Student: The target is a Ferritin/DPS domain-containing protein from Planctomycetota: MADQPANELLNRLAGRAYRSLLQYAVECWPWTDASTAAEQQAIEQLAARQQSFVGRLVDLLAERGQTIDLGNFPDNSELHYVSVDYLVQKLIADEQNLVADLESAQGTLHGDPPAARLVSDLLAAEQANIARLKELNAKPVLIT

The starting design is a 93-residue minibinder: MDFDKELEKLKKELQEIKDKFFESYEKGEDNPEEIKKEAKKKMREKKEELMKGISSPEELDKFWKLATSFMDALRKFIIQPRIKKVREKKKKQ

Co-folded model of the target and the binder:
């Protein structure tokens, strides 16, 4: 039997990752042309890994009979008018905020080993995502 | 070009995609990732059409808000079959 505060935290984390800027960039197509295709492809790969973890969080909550509410994207429509460099900087910041949420959650999840393992795995994936985004940010975008 | 009319056409096309997924789900043939790809393709095609008409920033904002709202709804709709499958599997154990 899982602790109710742990389940509420898992739902919040699932929703937070589900509504992340990384998910928005892939799901709502903020890119306006093909000149950024390499960056788009890299971002799609990172978003797909994050999506798989959201799925694992949802599966755990579903196994526990919990209500799942993932929420809606915030208004990110202005991102369709910014440079790729600016978008990548915003992605890094959003992913860092998610990492902070995951780190804070670890204390609450100490007594819930399945949840703690899942959050630990997601934290590692998010740190890898941030590293990859920083690589994109360090390379100039060739626009044709 | 009548931008609001084109947006309304897009809404209808997207709703048809959602309805098709629902029918496939009832038949046990659901493929959530493919339905998302189909919806994204429709939105991309409509964006390209609207850009040919030299849309204003306000009109483009309406388009992006429609796209975001639809994807929010579709993503929540898609998650339900996943939840159901997990719960049905749990009952058999």
């Amino acid at each position: 039997m899982a602790d109710q505060p742990a389940n509420e935290l898992l739902n919040r984390l699932a929703g937070r990752a589900y509504r992340s800027l990384l998910q928005y960039a892939v799901e709502c197509w903020p890119w306006t042309d093909a000149s950024t295709a390499a960056e788009q492809q890299a971002i799609e790969q990172l978003a797909a890994r994050q999506q798989s973890f959201v799925g694992r969080l949802v599966d755990l909550l579903a196994e526990r009979g919990q209500t799942i509410d993932l929420g809606n994207f915030p208004d990110n429509s202005e991102l369709h008018y910014v440079s790729v460099d600016y978008l990548v900087q915003k992605l890094i910041a959003d992913e860092q905020n998610l990492v902070a949420d995951l780190e804070s959650a670890q204390g609450t999840l100490h007594g819930d080993p399945p949840a703690a393992r899942l959050v630990s795995d997601l934290l590692a994936a998010e740190q890898a995502n941030i590293a990859r985004l920083k690589e994109l940010n360090a390379k100039p975008v060739l626009i044709t | 070009m009548d931008f609001d009319k084109e947006l309304e056409k897009l809404k209808k096309e997207l709703q048809e995609i959602k309805d098709k997924f629902f029918e496939s789900y009832e038949k046990g043939e659901d493929n959530p990732e493919e339905i998302k790809k189909e919806a994204k393709k429709k939105m991309r095609e409509k964006k390209e059409e609207l850009m040919k008409g030299i849309s204003s920033p306000e009109e483009l904002d309406k388009f992006w808000k429609l796209a975001t709202s639809f994807m929010d709804a579709l993503r929540k709709f898609i998650i339900q079959p996943r939840i159901k499958k997990v719960r049905e599997k749990k009952k058999k154990q």

Where do they meet?

Tutor: The binder's third helix runs from the target's His80, past Phe73 and Tyr18, to Val58, Asp59 and Ala62. Its second helix reaches target Glu27 and Thr32. All structures and binding outcomes here are computed, not measured.

Student: What follows from Arg75 to Glu, Val86 to Ile and Arg87 to Tyr?

Tutor: Decline, predicted to be steep. On the third helix, Arg75 lay against target Tyr18, Glu27 and Phe73, while Val86 and Arg87 met target Ala62. The variant has no reliable modelled placement. Repulsion between Glu75 and target Glu27 is plausible, but any of the edits could contribute.

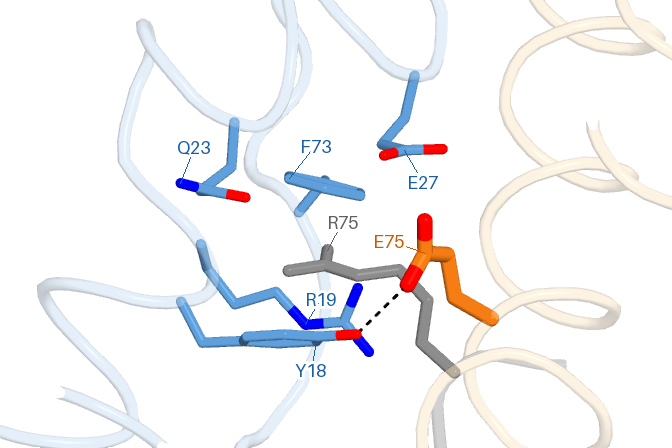
Arg75 to Glu near target Tyr18, Glu27 and Phe73, with the old side chain gray, the new orange and target residues blue. In every panel, a dashed line is a polar contact in that particular model; the discussion ignores those that don't recur across predictions.

Student: Were the binder to carry Pro57 to Arg, how would it fare?

Tutor: Likely better than the start, making this the current lead. Proline, early in the third helix, only grazed target Tyr81. Arginine rests against it, and binder Asp61 switches its hydrogen bond from target Ser77 to Tyr81. Fuller engagement of that tyrosine may explain the gain.

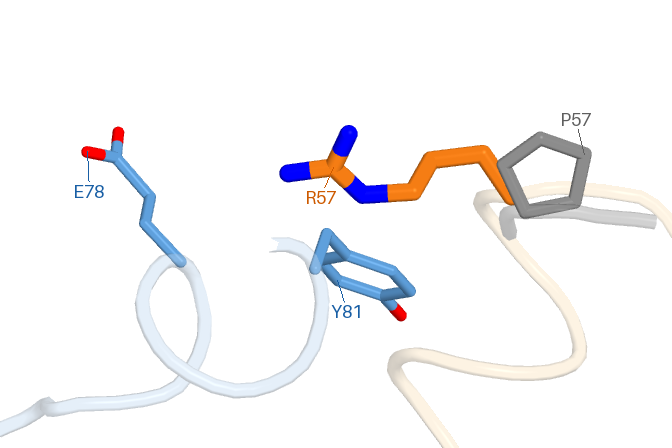
Pro57 to Arg, with target Glu78 and Tyr81.

Student: If we change Ile35 to Leu, do we lose affinity?

Tutor: No, predicted affinity is kept. Neither side chain makes lasting contact with the target from this second-helix position. A tie leaves the current lead unchanged, so Ile35 stays.

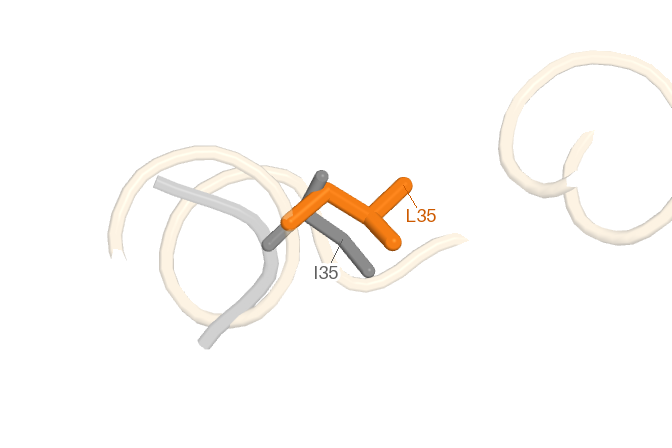
Ile35 to Leu, with no target residue close enough to draw.

Student: What do Lys47 to Tyr, Thr68 to Lys and Arg75 to Leu do to affinity?

Tutor: They raise it in the prediction, and all join Arg57 in the current lead. Tyr47, on the second helix, settles against target Pro30, which lysine only brushed. On the third, position 68 trades target Tyr24 and Cys28 for contact with Phe73 and a hydrogen bond to its backbone. Leu75 keeps target Tyr18, Glu27 and Phe73 as neighbours, and binder Asp72 gains a salt bridge to target Arg19. Leucine may suit those aromatic rings, but no edit can be credited alone.

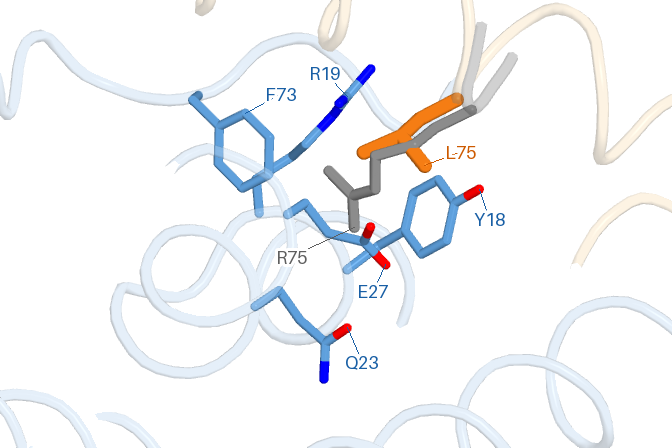
Arg75 to Leu among target Tyr18, Arg19, Glu27 and Phe73.

Student: With Lys40 to His, Trp64 to Leu and Val86 to Arg, would binding get stronger?

Tutor: No, it is expected to weaken. On the second helix, His40 hydrogen-bonds to target Glu27 but lacks lysine's salt bridge. On the third, Leu64 keeps target His80 while losing Pro30 and Tyr81. Arg86 gains a salt bridge to target Asp59 but leaves Ala62 and Glu63. The losses seem to outweigh the gains.

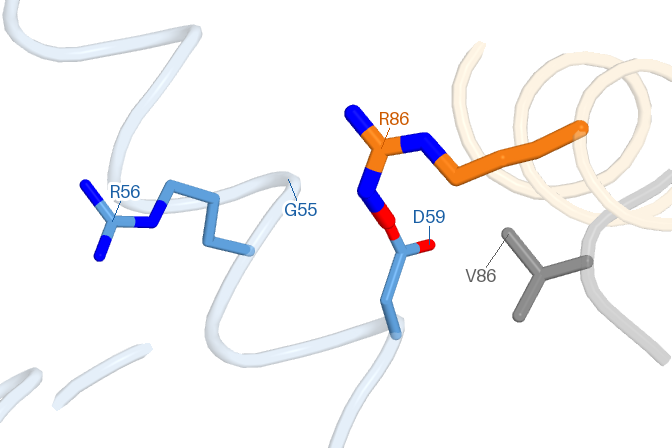
Val86 to Arg near target Gly55 and Asp59, with the old binder overlaid on the new pose.

Student: What verdict describes the effect of Lys40 to Leu, Leu60 to Glu and Asp72 to Asn?

Tutor: Decline, as computed. Leu40 still touches target Glu27 and Asn72 still reaches target Arg19, but both salt bridges are gone. Position 60, on the third helix, stays against target Tyr81. Lost charge pairing is a likely cause, though the edits aren't separated.

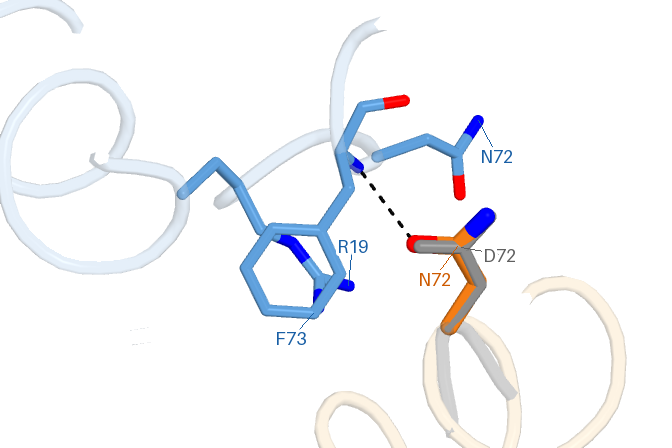
Asp72 to Asn beside target Arg19, Asn72 and Phe73.

Student: How would Lys36 to Glu fare against the current lead?

Tutor: Likely far worse. Lys36, on the second helix, formed a salt bridge with target Glu27. Glutamate puts a negative charge beside that acid, so attraction presumably becomes repulsion.

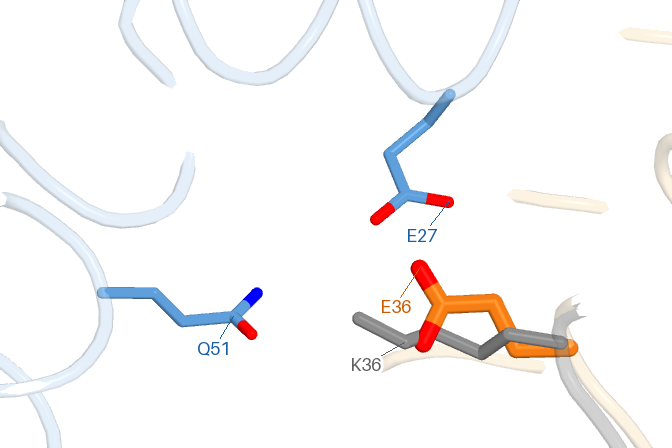
Lys36 to Glu, with target Glu27 and Gln51.

Student: Do we lose affinity with Trp64 to Tyr?

Tutor: No, modelled affinity holds, and Trp64 stays. Tyrosine covers the same target residues, Pro30, His80 and Tyr81, suggesting that either aromatic side chain can span this patch.

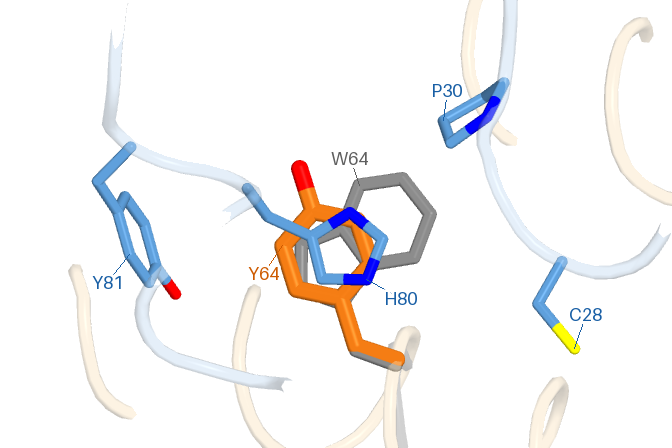
Trp64 to Tyr beside target Pro30, His80 and Tyr81.

Student: What does Arg82 to Leu do to affinity?

Tutor: It lowers predicted affinity sharply. From the third helix, Arg82 hydrogen-bonded to the backbone of target Gly55 and formed a salt bridge with target Asp59. Leucine's side chain can do neither, which may be why no dependable bound arrangement emerges.

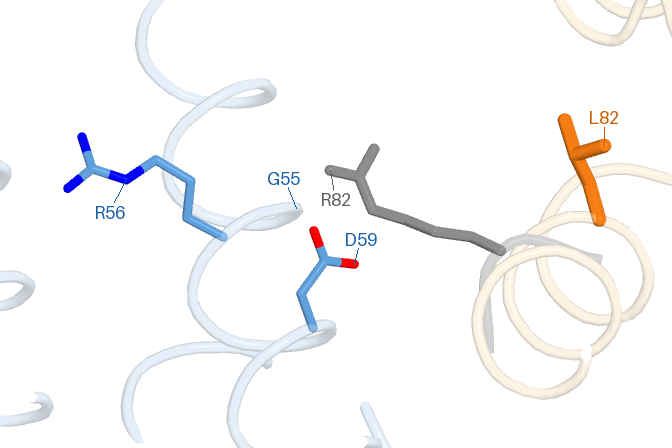
Arg82 to Leu near target Gly55 and Asp59, with the variant overlaid on the earlier pose.

Student: Would Arg57 to Gln, Lys76 to His and Arg87 to Lys strengthen binding?

Tutor: No, predicted binding weakens. Gln57 adds a hydrogen bond to target Tyr81. Further along that helix, however, His76 loses lysine's contacts with target Gly71 and Asn72, while Lys87 loses the hydrogen bond to target Gln66's backbone and hardly reaches Ala62. Keeping a charge need not preserve a contact.

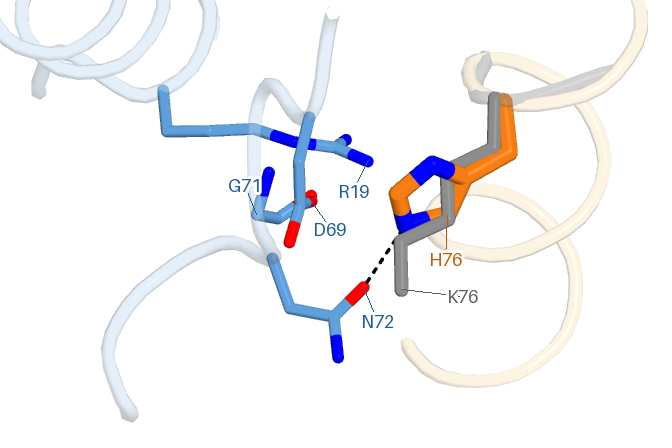
Lys76 to His near target Arg19, Gly71 and Asn72.

Student: Sum up Arg44 to Glu, Asp61 to Tyr and Leu75 to Phe.

Tutor: Decline, and a large one by prediction. Glu44, on the second helix, gives up arginine's contact with target Thr32, and Tyr61 loses the hydrogen bonding to target Tyr81. Phe75 keeps leucine's partners and adds target Arg19, so the contacts point toward the other edits without proving it.

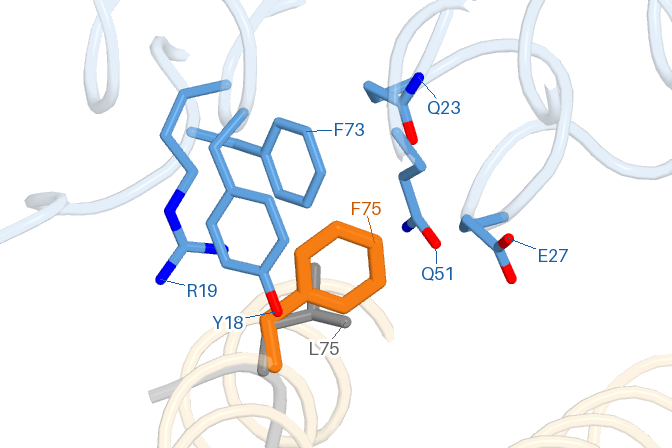
Leu75 to Phe among target Tyr18, Arg19, Glu27 and Phe73.

Student: Were the binder to carry Lys36 to Glu, Lys40 to Arg and Leu75 to Ile, how would it compare?

Tutor: Likely far worse than the current lead. Arg40 keeps a salt bridge to target Glu27, but Glu36 and Ile75 both lose touch with that residue. Lys36 to Glu was very damaging alone, so it could account for this result.

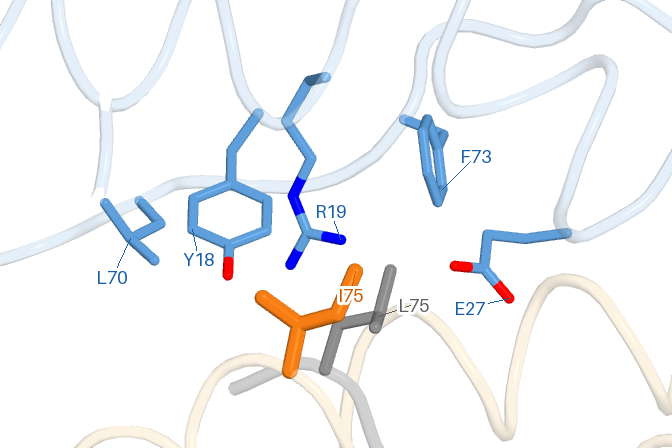
Leu75 to Ile, with target Tyr18, Arg19, Glu27 and Phe73.

Student: If we change Met71 to Ile, Ile83 to Val and Arg87 to Glu, do we lose affinity?

Tutor: Yes, computed affinity falls steeply. Along the third helix, Ile71 retains target Glu27 and Cys28, Val83 only skims target Val58 and Ile68, and Glu87 loses target Ala62 and Gln66. An acid may be unwelcome near the target's Asp59 and Glu63, though its effect isn't isolated.

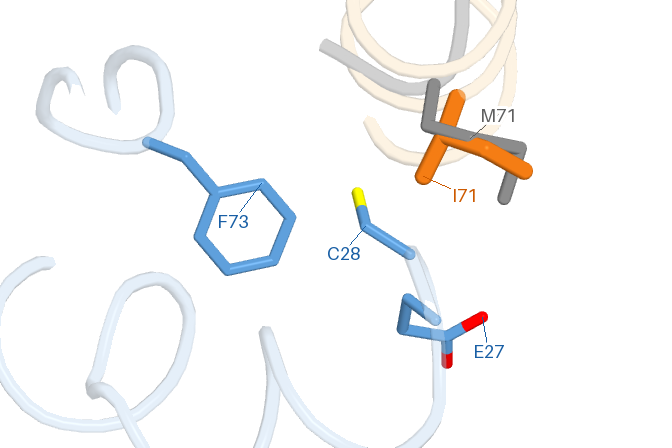
Met71 to Ile beside target Glu27, Cys28 and Phe73.

Student: What does Asp61 to Asn do to affinity?

Tutor: Nothing meaningful in the prediction, so Asp61 stays. Asparagine preserves the hydrogen bonding to target Tyr81, which suggests that the charge is dispensable here.

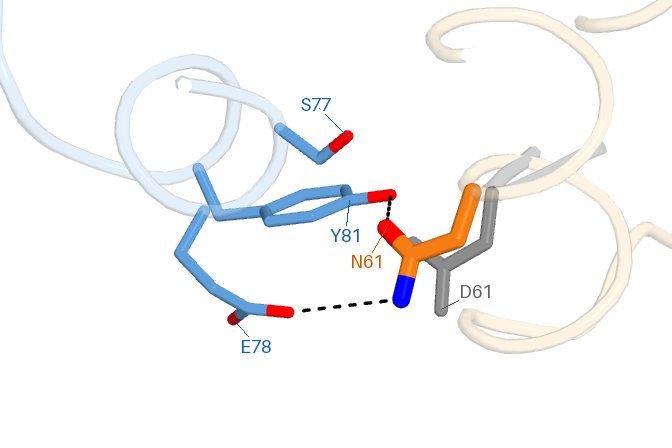
Asp61 to Asn near target Ser77, Glu78 and Tyr81.

Student: With Ile83 to Val alone, would binding get stronger?

Tutor: No, it is expected to stay about the same, and Ile83 remains. Valine keeps target Ile68 and exchanges Val58 for Ala62. The earlier steep fall therefore probably involves the edits at binder positions 71 or 87, or the combination.

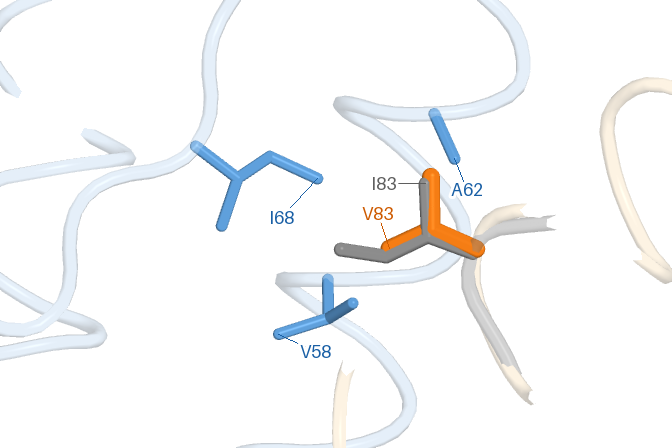
Ile83 to Val among target Val58, Ala62 and Ile68.

Student: What comes of Trp64 to Gln, Asp72 to Trp and Lys90 to Arg?

Tutor: Decline, predicted to be severe, with no trustworthy placement of the binder. The edits remove the ring that met target Pro30, His80 and Tyr81, and the acid paired with target Arg19. Either loss could matter. Lys90, late in the third helix, scarcely reached target Glu63.

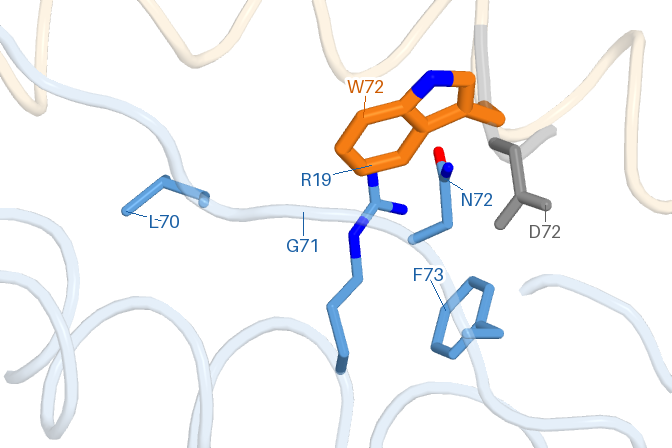
Asp72 to Trp near target Arg19, Asn72 and Phe73, with the variant overlaid on the earlier pose.

Student: How would the binder fare with Ile79 to Val?

Tutor: Likely on par with the current lead, which keeps Ile79. This third-helix position shifts from target Val58 to Leu70, apparently an even exchange of hydrophobic contacts.

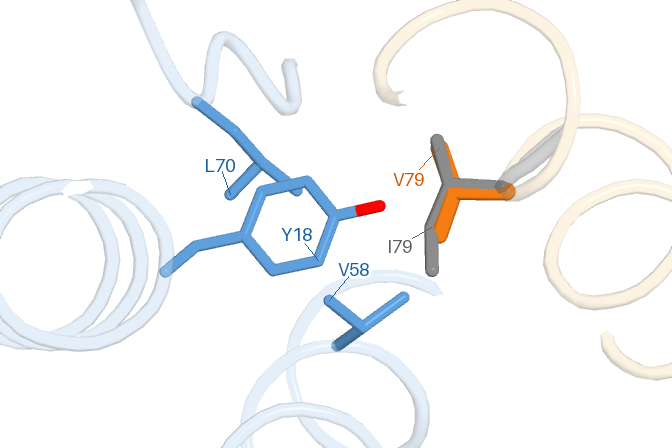
Ile79 to Val, with target Tyr18, Val58 and Leu70.

Student: Which design is best overall?

Tutor: The one carrying Pro57 to Arg, Lys47 to Tyr, Thr68 to Lys and Arg75 to Leu. It is predicted to bind better than the start, with a confidently modelled interface: MDFDKELEKLKKELQEIKDKFFESYEKGEDNPEEIKKEAKKKMREKYEELMKGISSREELDKFWKLAKSFMDALLKFIIQPRIKKVREKKKKQ

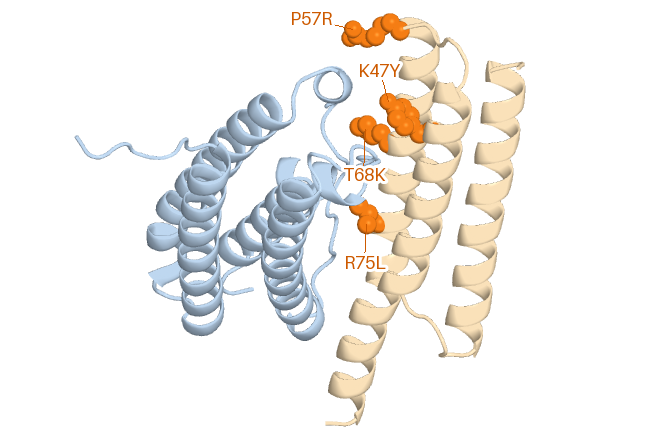
The final complex, with the target pale blue, the binder pale orange and side chains that differ from the start as orange spheres.

Student: What does this target want from a binder?

Tutor: The predictions favor positive charges facing its acids. Binder Lys36 against target Glu27 and binder Arg82 against target Asp59 have the clearest support, from single edits. Combined edits also suggest keeping binder Lys40 by target Glu27, binder Asp72 by target Arg19, and binder Lys76 and Arg87 for hydrogen bonds to the target's loops.

Around target Pro30 and Tyr81, they favor a binder with arginine at 57, aspartate or asparagine at 61, and tryptophan or tyrosine at 64. Binder Tyr47, Lys68 and Leu75 are supported as a group, with the leucine against target Tyr18 and Phe73. At binder positions 79 and 83, either isoleucine or valine serves the hydrophobic patch around target Val58.

Above all, the predictions argue against an acid at binder position 36 or leucine at 82. More tentatively, they disfavor acids at 75 and 87, and giving up the ring at 64.